# Editing a nanobody against a Zymoseptoria tritici PH domain-containing protein

A lone tryptophan sits among methionines and leucines at a mostly helical site on this target, a PH domain-containing protein from Zymoseptoria tritici. The binder is a 122-residue nanobody, numbered sequentially rather than by an antibody scheme.

Target sequence: MASLRDDHESKPSLSAMFSNFTSADVTKWLENMEALLIQAQGYLMDSITTPDQHTQAEQRQMQDANQKFKLAKIAAARAGYLPGGEPDGRSQAELHQEMVELLEQLMTTIMLVSETAQVRRVAMVGSRSDGK

Starting nanobody: QVQLQESGGGSVQPGGSLTLSCAASGYTYRFRLIGWFRQAPGKENEGVAAIMSINGFTTYADSVKGRFTISRDNAKDTVYLRMNSLKPEDTAIYYCASKVVDLVTLRALDYWGQGTQVTVSS

Computed backbone of the complex, before any changes:
């Protein structure tokens, strides 16, 4: 009844999950994200031989996820959490905030593409098994 | 609509233990992130622990590693935070939160519980 009012404007940000990550945490998180991307690509590649109206949207989702992964790695390197970053004149606080934002965007994109790929995988298994 | 309800909070002495529960109700997505966050008086919200439903991957804040364990009971749609070796600095309101993706709208949706108080005092 009244629960839809006022609840949504004061919620803390889920980006707080990333604010205190160490370099080791960033590395483990990105490895986990990469593993999920590889899994999703494998499931979606299996559907290429039977394309349908969803195939192009799924390909766009994979492209976006791969781009977000690349951007998150670049931001993490610039912020000093991965090797190979080049300074770009911004403060450490600005670089850290950019990394945190991109880690959250990557999480969202990976969750989307992973859910899409799993739905596709289940549909393929259901077709083969003939059973419900 | 998803609803999250925390339970298990309370007062304990330093060195004590508590287990928090986060029960989900309503529509449940298969692949989601579920985590615990906390906010102490006068401080910003911080992530404590999180678990991904798809593969069980976990992450912890450094301040709780080795003391806290996040786990999930898939059959009950419940996530737990077992807190051992509690310290006064663990005093906070603990919130369960979940991020899910809606395949129909292609949007991520964040859900938060109301919070449960944990107080550690000597």

Every structure and binding outcome here comes from computation, with no experiment behind it. Each design is built on and compared with the current lead, initially the starting nanobody.

## The CDR1 and CDR3 edges

The first design, F31R+D110W, makes the modelled interaction much weaker. In the lead, binder Phe31 rests against target Ser114, Glu115 and Gln118, with a backbone hydrogen bond to Glu115. Binder Asp110 touches target Leu14 and lies near the like-charged Glu104. The variant cannot be placed reliably, so either edit could be responsible.

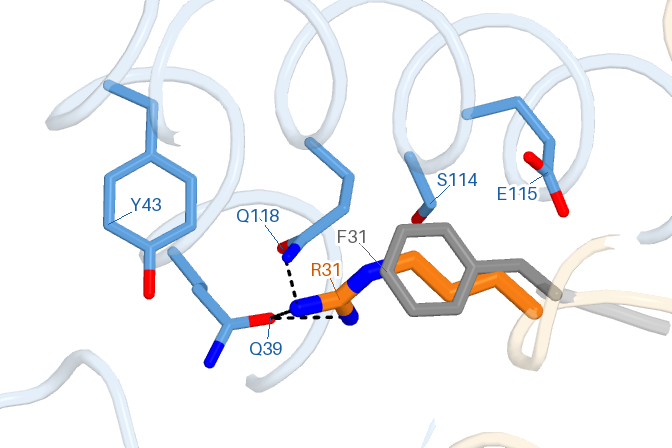
F31R near target Ser114, Glu115 and Gln118, with the old side chain gray, the new one orange and target residues blue. The close-ups each come from a single predicted structure, whose polar contacts are dashed; a bond that most other predictions lack is treated as absent in the text.

## Around the target's tryptophan

With M52S, the modelled interaction weakens sharply. Met52 in the binder's CDR2 lies against target Trp29, Met33 and Leu36, and the serine variant has no dependable binding position. A short, polar side chain probably cannot cover this greasy patch.

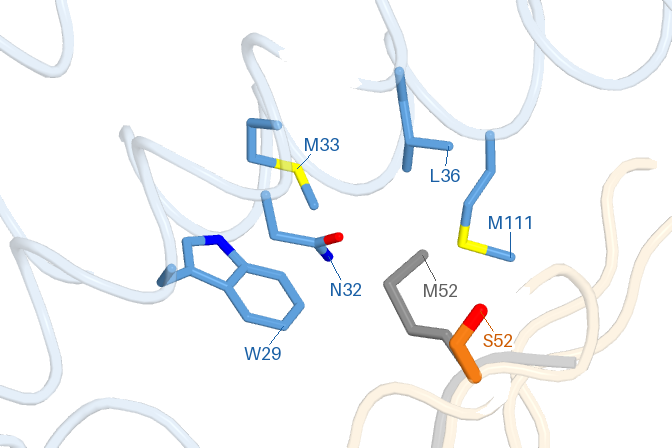
M52S laid onto the lead's pose, with target Trp29, Met33 and Leu36.

M52T+L103I also gives a far weaker modelled interaction. No trustworthy complex emerges to show what becomes of Met52's contacts, or of binder Leu103's contact with target Glu115. Threonine may fall short as serine does, though the second edit clouds that reading.

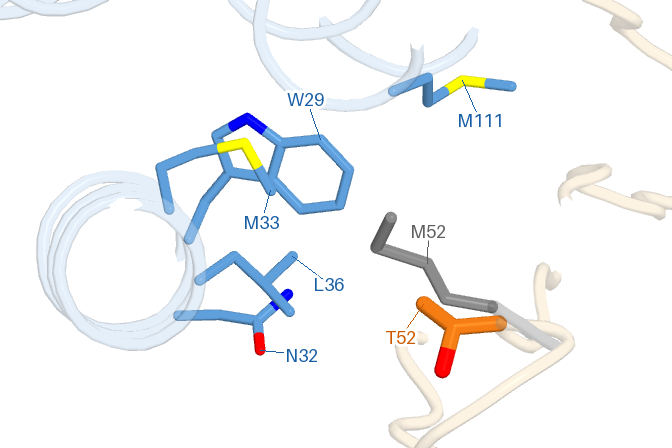
M52T laid onto the lead's pose, beside target Trp29, Met33 and Leu36.

Next comes R30L+F57H, and the modelled interaction gets much weaker. Binder Arg30 only grazes target Glu115, while binder Phe57 lies across target Lys28, Trp29 and Asn32. The variant's placement is uncertain. Histidine's smaller, more polar ring may suit that surface less, but neither edit is isolated.

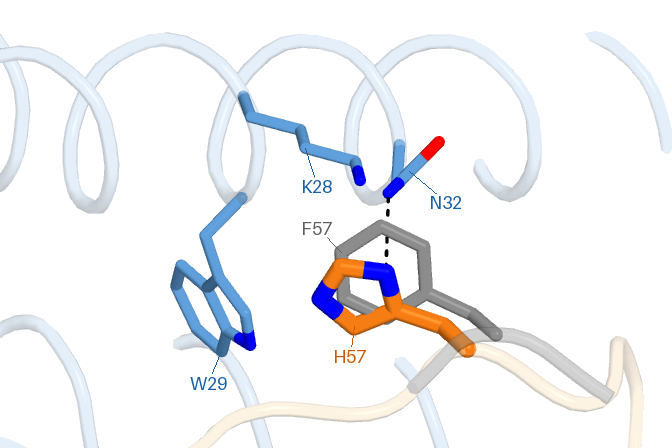
F57H beside target Lys28, Trp29 and Asn32.

I54F weakens the modelled interaction greatly. The new ring touches target Leu36, as the isoleucine does, and binder Arg30 gains contact with target Glu115. However, binder Met52 loses Leu36, while binder Leu33 and Phe37 lose target Met17 and Ala16, respectively. The extra bulk may disturb the wider fit.

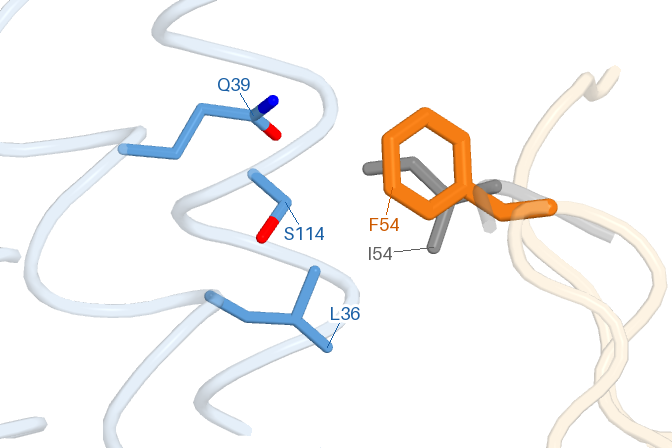
I54F with target Leu36, Gln39 and Ser114.

## CDR3 along the Met111 helix

With V101P, the modelled interaction gets stronger. The binder's valine contacts target Met111 and Leu112, whereas proline contacts Met111 and Glu115. Binder Leu103 picks up Leu112 and binder Phe31 reaches target Leu36, although the Phe37 contact with Ala16 and the Met52 contact with Leu36 go. Proline restricts the backbone and may hold CDR3 in a shape that suits this helix. This design becomes the current lead.

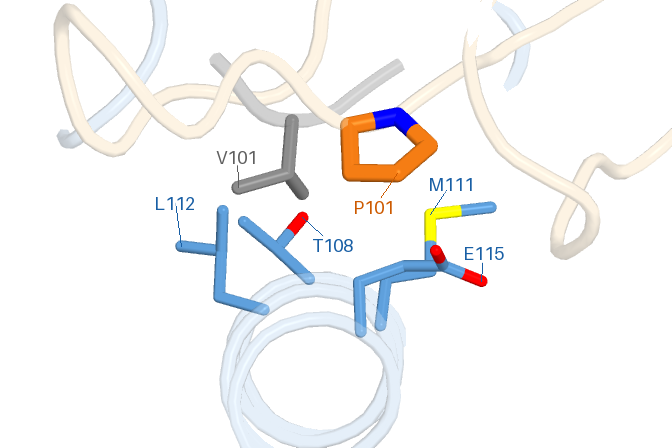
V101P against target Thr108, Met111, Leu112 and Glu115.

## CDR2 beside Asn32

N55Y leaves the modelled interaction far weaker. Binder Asn55 hydrogen-bonds to target Asn32, and tyrosine trades that bond for contact with target Leu36. Its large ring may fit poorly where a compact amide fits well.

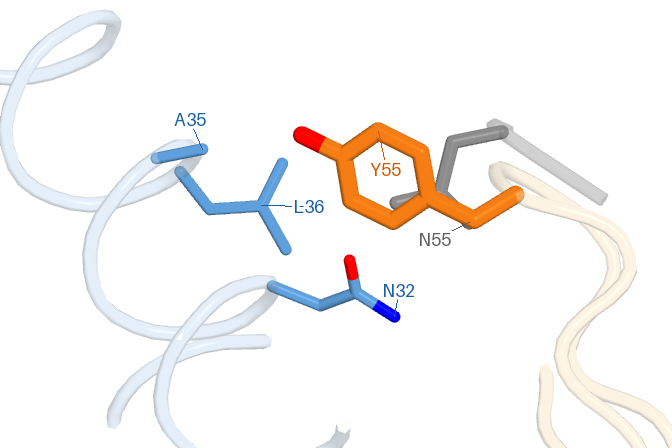
N55Y beside target Asn32, Ala35 and Leu36.

The modelled interaction drops steeply with R32S+F57K. Binder Arg32 only brushes target Met111, while Phe57 covers target Lys28, Trp29 and Asn32. No reliable arrangement is found for the variant. Lysine removes the aromatic ring and could bring a positive charge near Lys28, a plausible cost that cannot be separated from R32S.

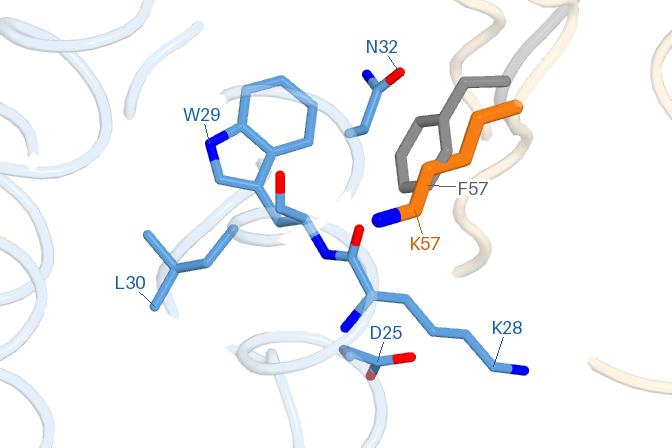
F57K laid onto the lead's pose, near target Lys28, Trp29 and Asn32.

## The CDR1 and CDR2 rim

R30S+T105R strengthens the modelled interaction. By now binder Arg30 has a backbone hydrogen bond to target Glu115. Serine keeps it and adds a side-chain hydrogen bond, its hydroxyl being a natural partner for a carboxylate. Binder position 105 has no consistent target contact as either threonine or arginine, and Phe37 regains target Ala16. The new bond is a tempting explanation, but the edits are not tested apart. Both join V101P in the current lead.

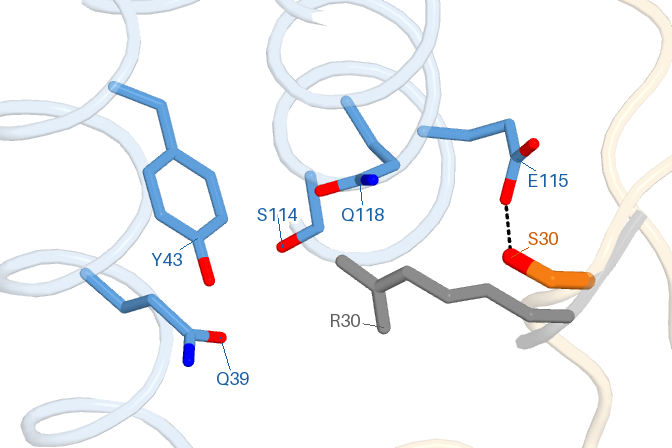
R30S near target Ser114, Glu115 and Gln118.

After I54M, the modelled interaction is weaker. Binder Ile54 sits against target Leu36, but methionine only skims Leu36 and Gln39, and binder Phe31 loses target Ile110. Taken with I54F, this suggests that isoleucine's compact, branched shape matters beyond being hydrophobic.

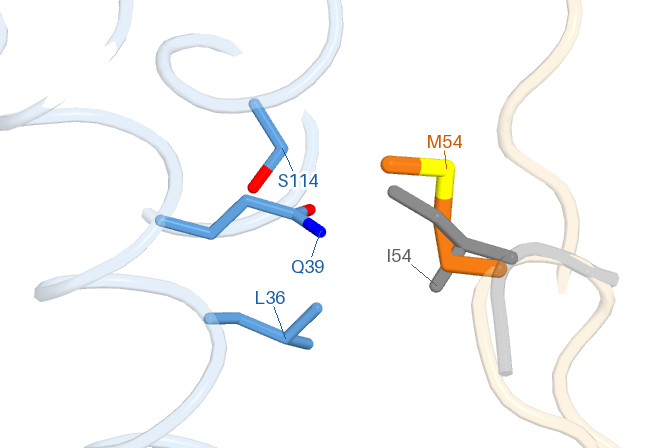
I54M near target Leu36, Gln39 and Ser114.

S30N+R32V produces a much weaker modelled interaction. Binder Asn30 lacks both of serine's hydrogen bonds to target Glu115, while binder Val32 contacts target Met107, Thr108 and Met111, going well beyond arginine's faint touch. The nanobody shifts, gaining contacts with target Leu14 and Phe18 but pulling its Phe31 off target Leu36, Ile110 and Met111. The gains apparently cannot offset the disrupted CDR1 fit, whichever edit causes it.

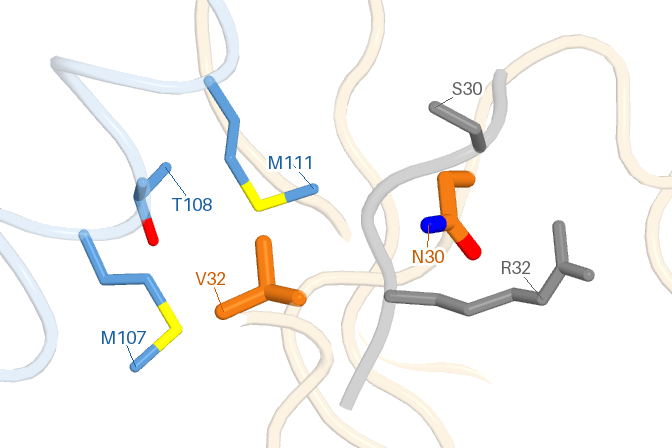
R32V in S30N+R32V, with target Met107, Thr108 and Met111 and the old binder laid onto the new pose.

For N55S, the modelled interaction gets much weaker. Like the binder's asparagine, serine hydrogen-bonds to target Asn32, and the contact with target Met17 simply passes from binder Leu33 to Ala50. These contacts do not explain so large a drop. With tyrosine also faring poorly, asparagine's particular geometry may be what counts.

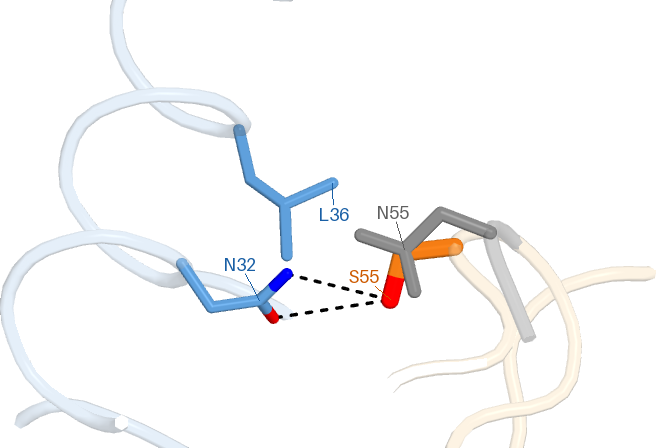
N55S beside target Asn32 and Leu36.

## The center, around Leu14 and Met107

L33Q+K99T sharply weakens the modelled interaction. Binder Leu33 contacts target Met17 and Met107, whereas glutamine meets Leu14 and Phe18 and hydrogen-bonds to the Ser15 backbone. Binder Lys99 runs along target Leu14, Met107 and Met111 and forms a salt bridge with Glu104, of which threonine keeps only Leu14. The nanobody moves, and its Phe31 loses the backbone bond to target Glu115. Poorer coverage of the methionines and the missing charge pair may both contribute.

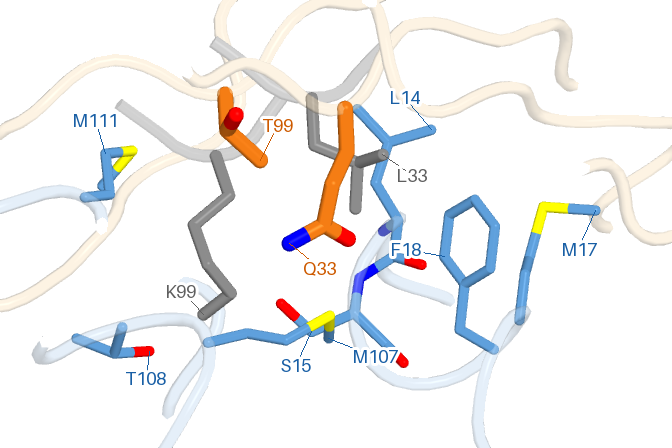
L33Q+K99T among target Leu14, Met17, Phe18, Met107 and Met111.

A108I makes the modelled interaction weaker. The binder's alanine touches only target Thr108, and isoleucine adds Met111 and Leu112. Yet binder Leu33 and Phe37 both lose target Met17, and Phe37 also loses Ala16, as they pick up other neighbors. The larger side chain seems to improve local coverage at the expense of the fit elsewhere.

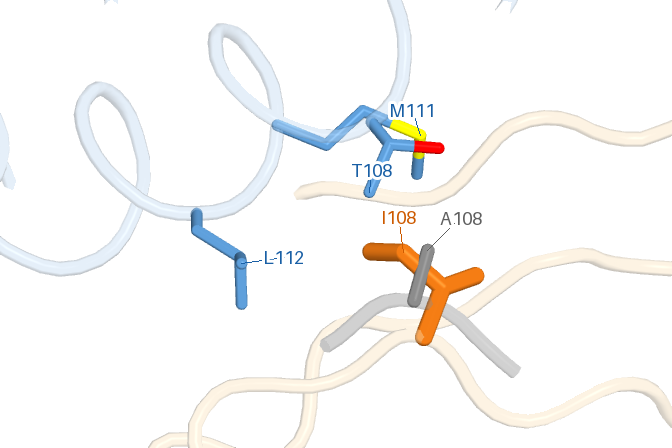
A108I against target Thr108, Met111 and Leu112.

With K99G alone, the modelled interaction becomes far weaker. Glycine offers neither lysine's hydrocarbon stretch for target Leu14, Met107 and Met111 nor its charge for Glu104, and the complex cannot be modelled with confidence. Losing both roles is a likely cause, though added backbone flexibility could matter too.

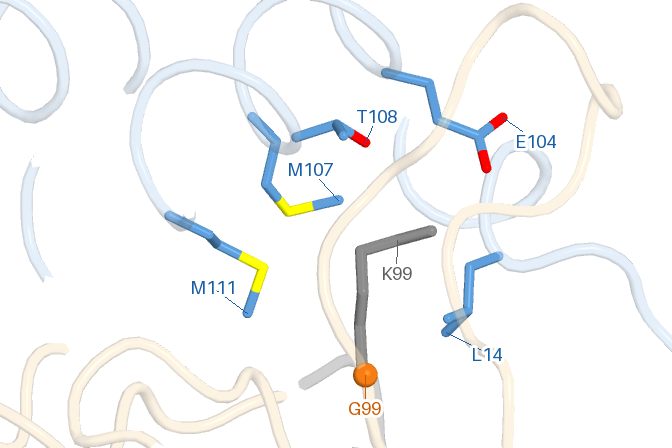
K99G laid onto the lead's pose, with target Leu14, Glu104, Met107 and Met111.

## CDR3 beside Leu112

L103N yields a much weaker modelled interaction. Binder Leu103 lies against target Leu112 and Glu115. Asparagine keeps both contacts and adds hydrogen bonds to Thr116 and the Leu112 backbone, so the contacts alone do not explain the result. Possibly those bonds fail to repay the cost of taking an amide out of water.

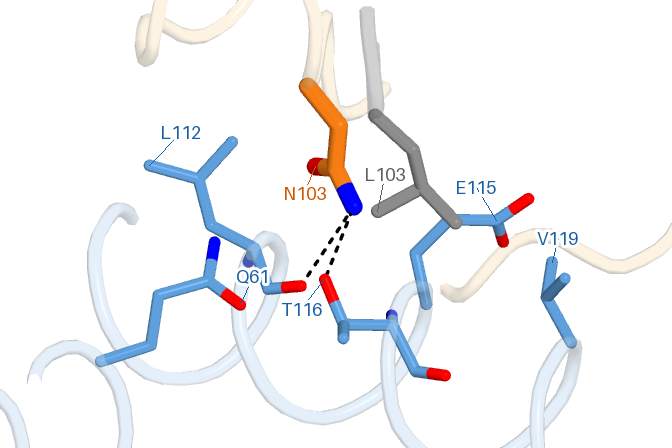
L103N with target Leu112, Glu115 and Thr116.

The modelled interaction also gets weaker with L103R, though less severely. Arginine touches target Glu115 and Thr116 and hydrogen-bonds to Thr116, but gives up Leu112, which binder Pro101 picks up. Both polar replacements add hydrogen bonds and still trail leucine, suggesting a preference for a nonpolar side chain here.

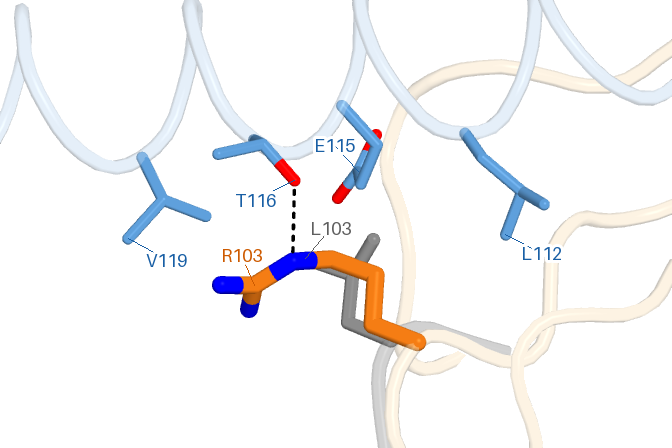
L103R with target Leu112, Glu115 and Thr116.

## What this target wants from a binder

The best design overall carries R30S+V101P+T105R. Its modelled interaction is stronger than the starting nanobody's, and its interface is confidently predicted.

Final nanobody: QVQLQESGGGSVQPGGSLTLSCAASGYTYSFRLIGWFRQAPGKENEGVAAIMSINGFTTYADSVKGRFTISRDNAKDTVYLRMNSLKPEDTAIYYCASKVPDLVRLRALDYWGQGTQVTVSS

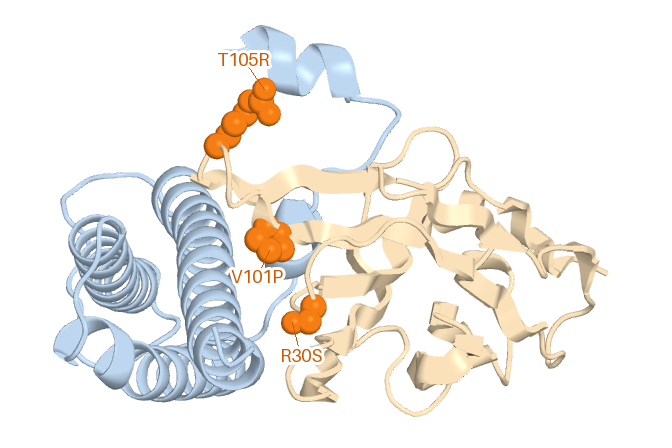
The final complex, with the target pale blue, the binder pale orange and side chains that differ from the start as orange spheres.

The predictions favor a hydrophobic center with well-placed polar partners. Around target Trp29, Met33 and Leu36, that means binder Met52 and the branched Ile54, with Asn55 bonding to target Asn32. Binder Lys99 supplies both length for the methionine patch and charge for target Glu104. Pro101 and the nonpolar Leu103 suit the helix running from target Met111 to Glu115.

The predictions also favor keeping the aromatic Phe31 and Phe57, the aliphatic Leu33 and the hydrogen-bonding Ser30, though these binder positions change only in paired edits. Arg105's contribution remains unknown. The unedited framework residues Phe37 and Trp112 cover target Leu14, and Lys65 pairs with target Asp25.

The changes to avoid, by these predictions, are shortening binder positions 52 or 99, adding bulk at 54 or 108, replacing Asn55, and making 103 polar. An extra contact or hydrogen bond is not enough by itself, since several designs gain one while the modelled interaction gets weaker.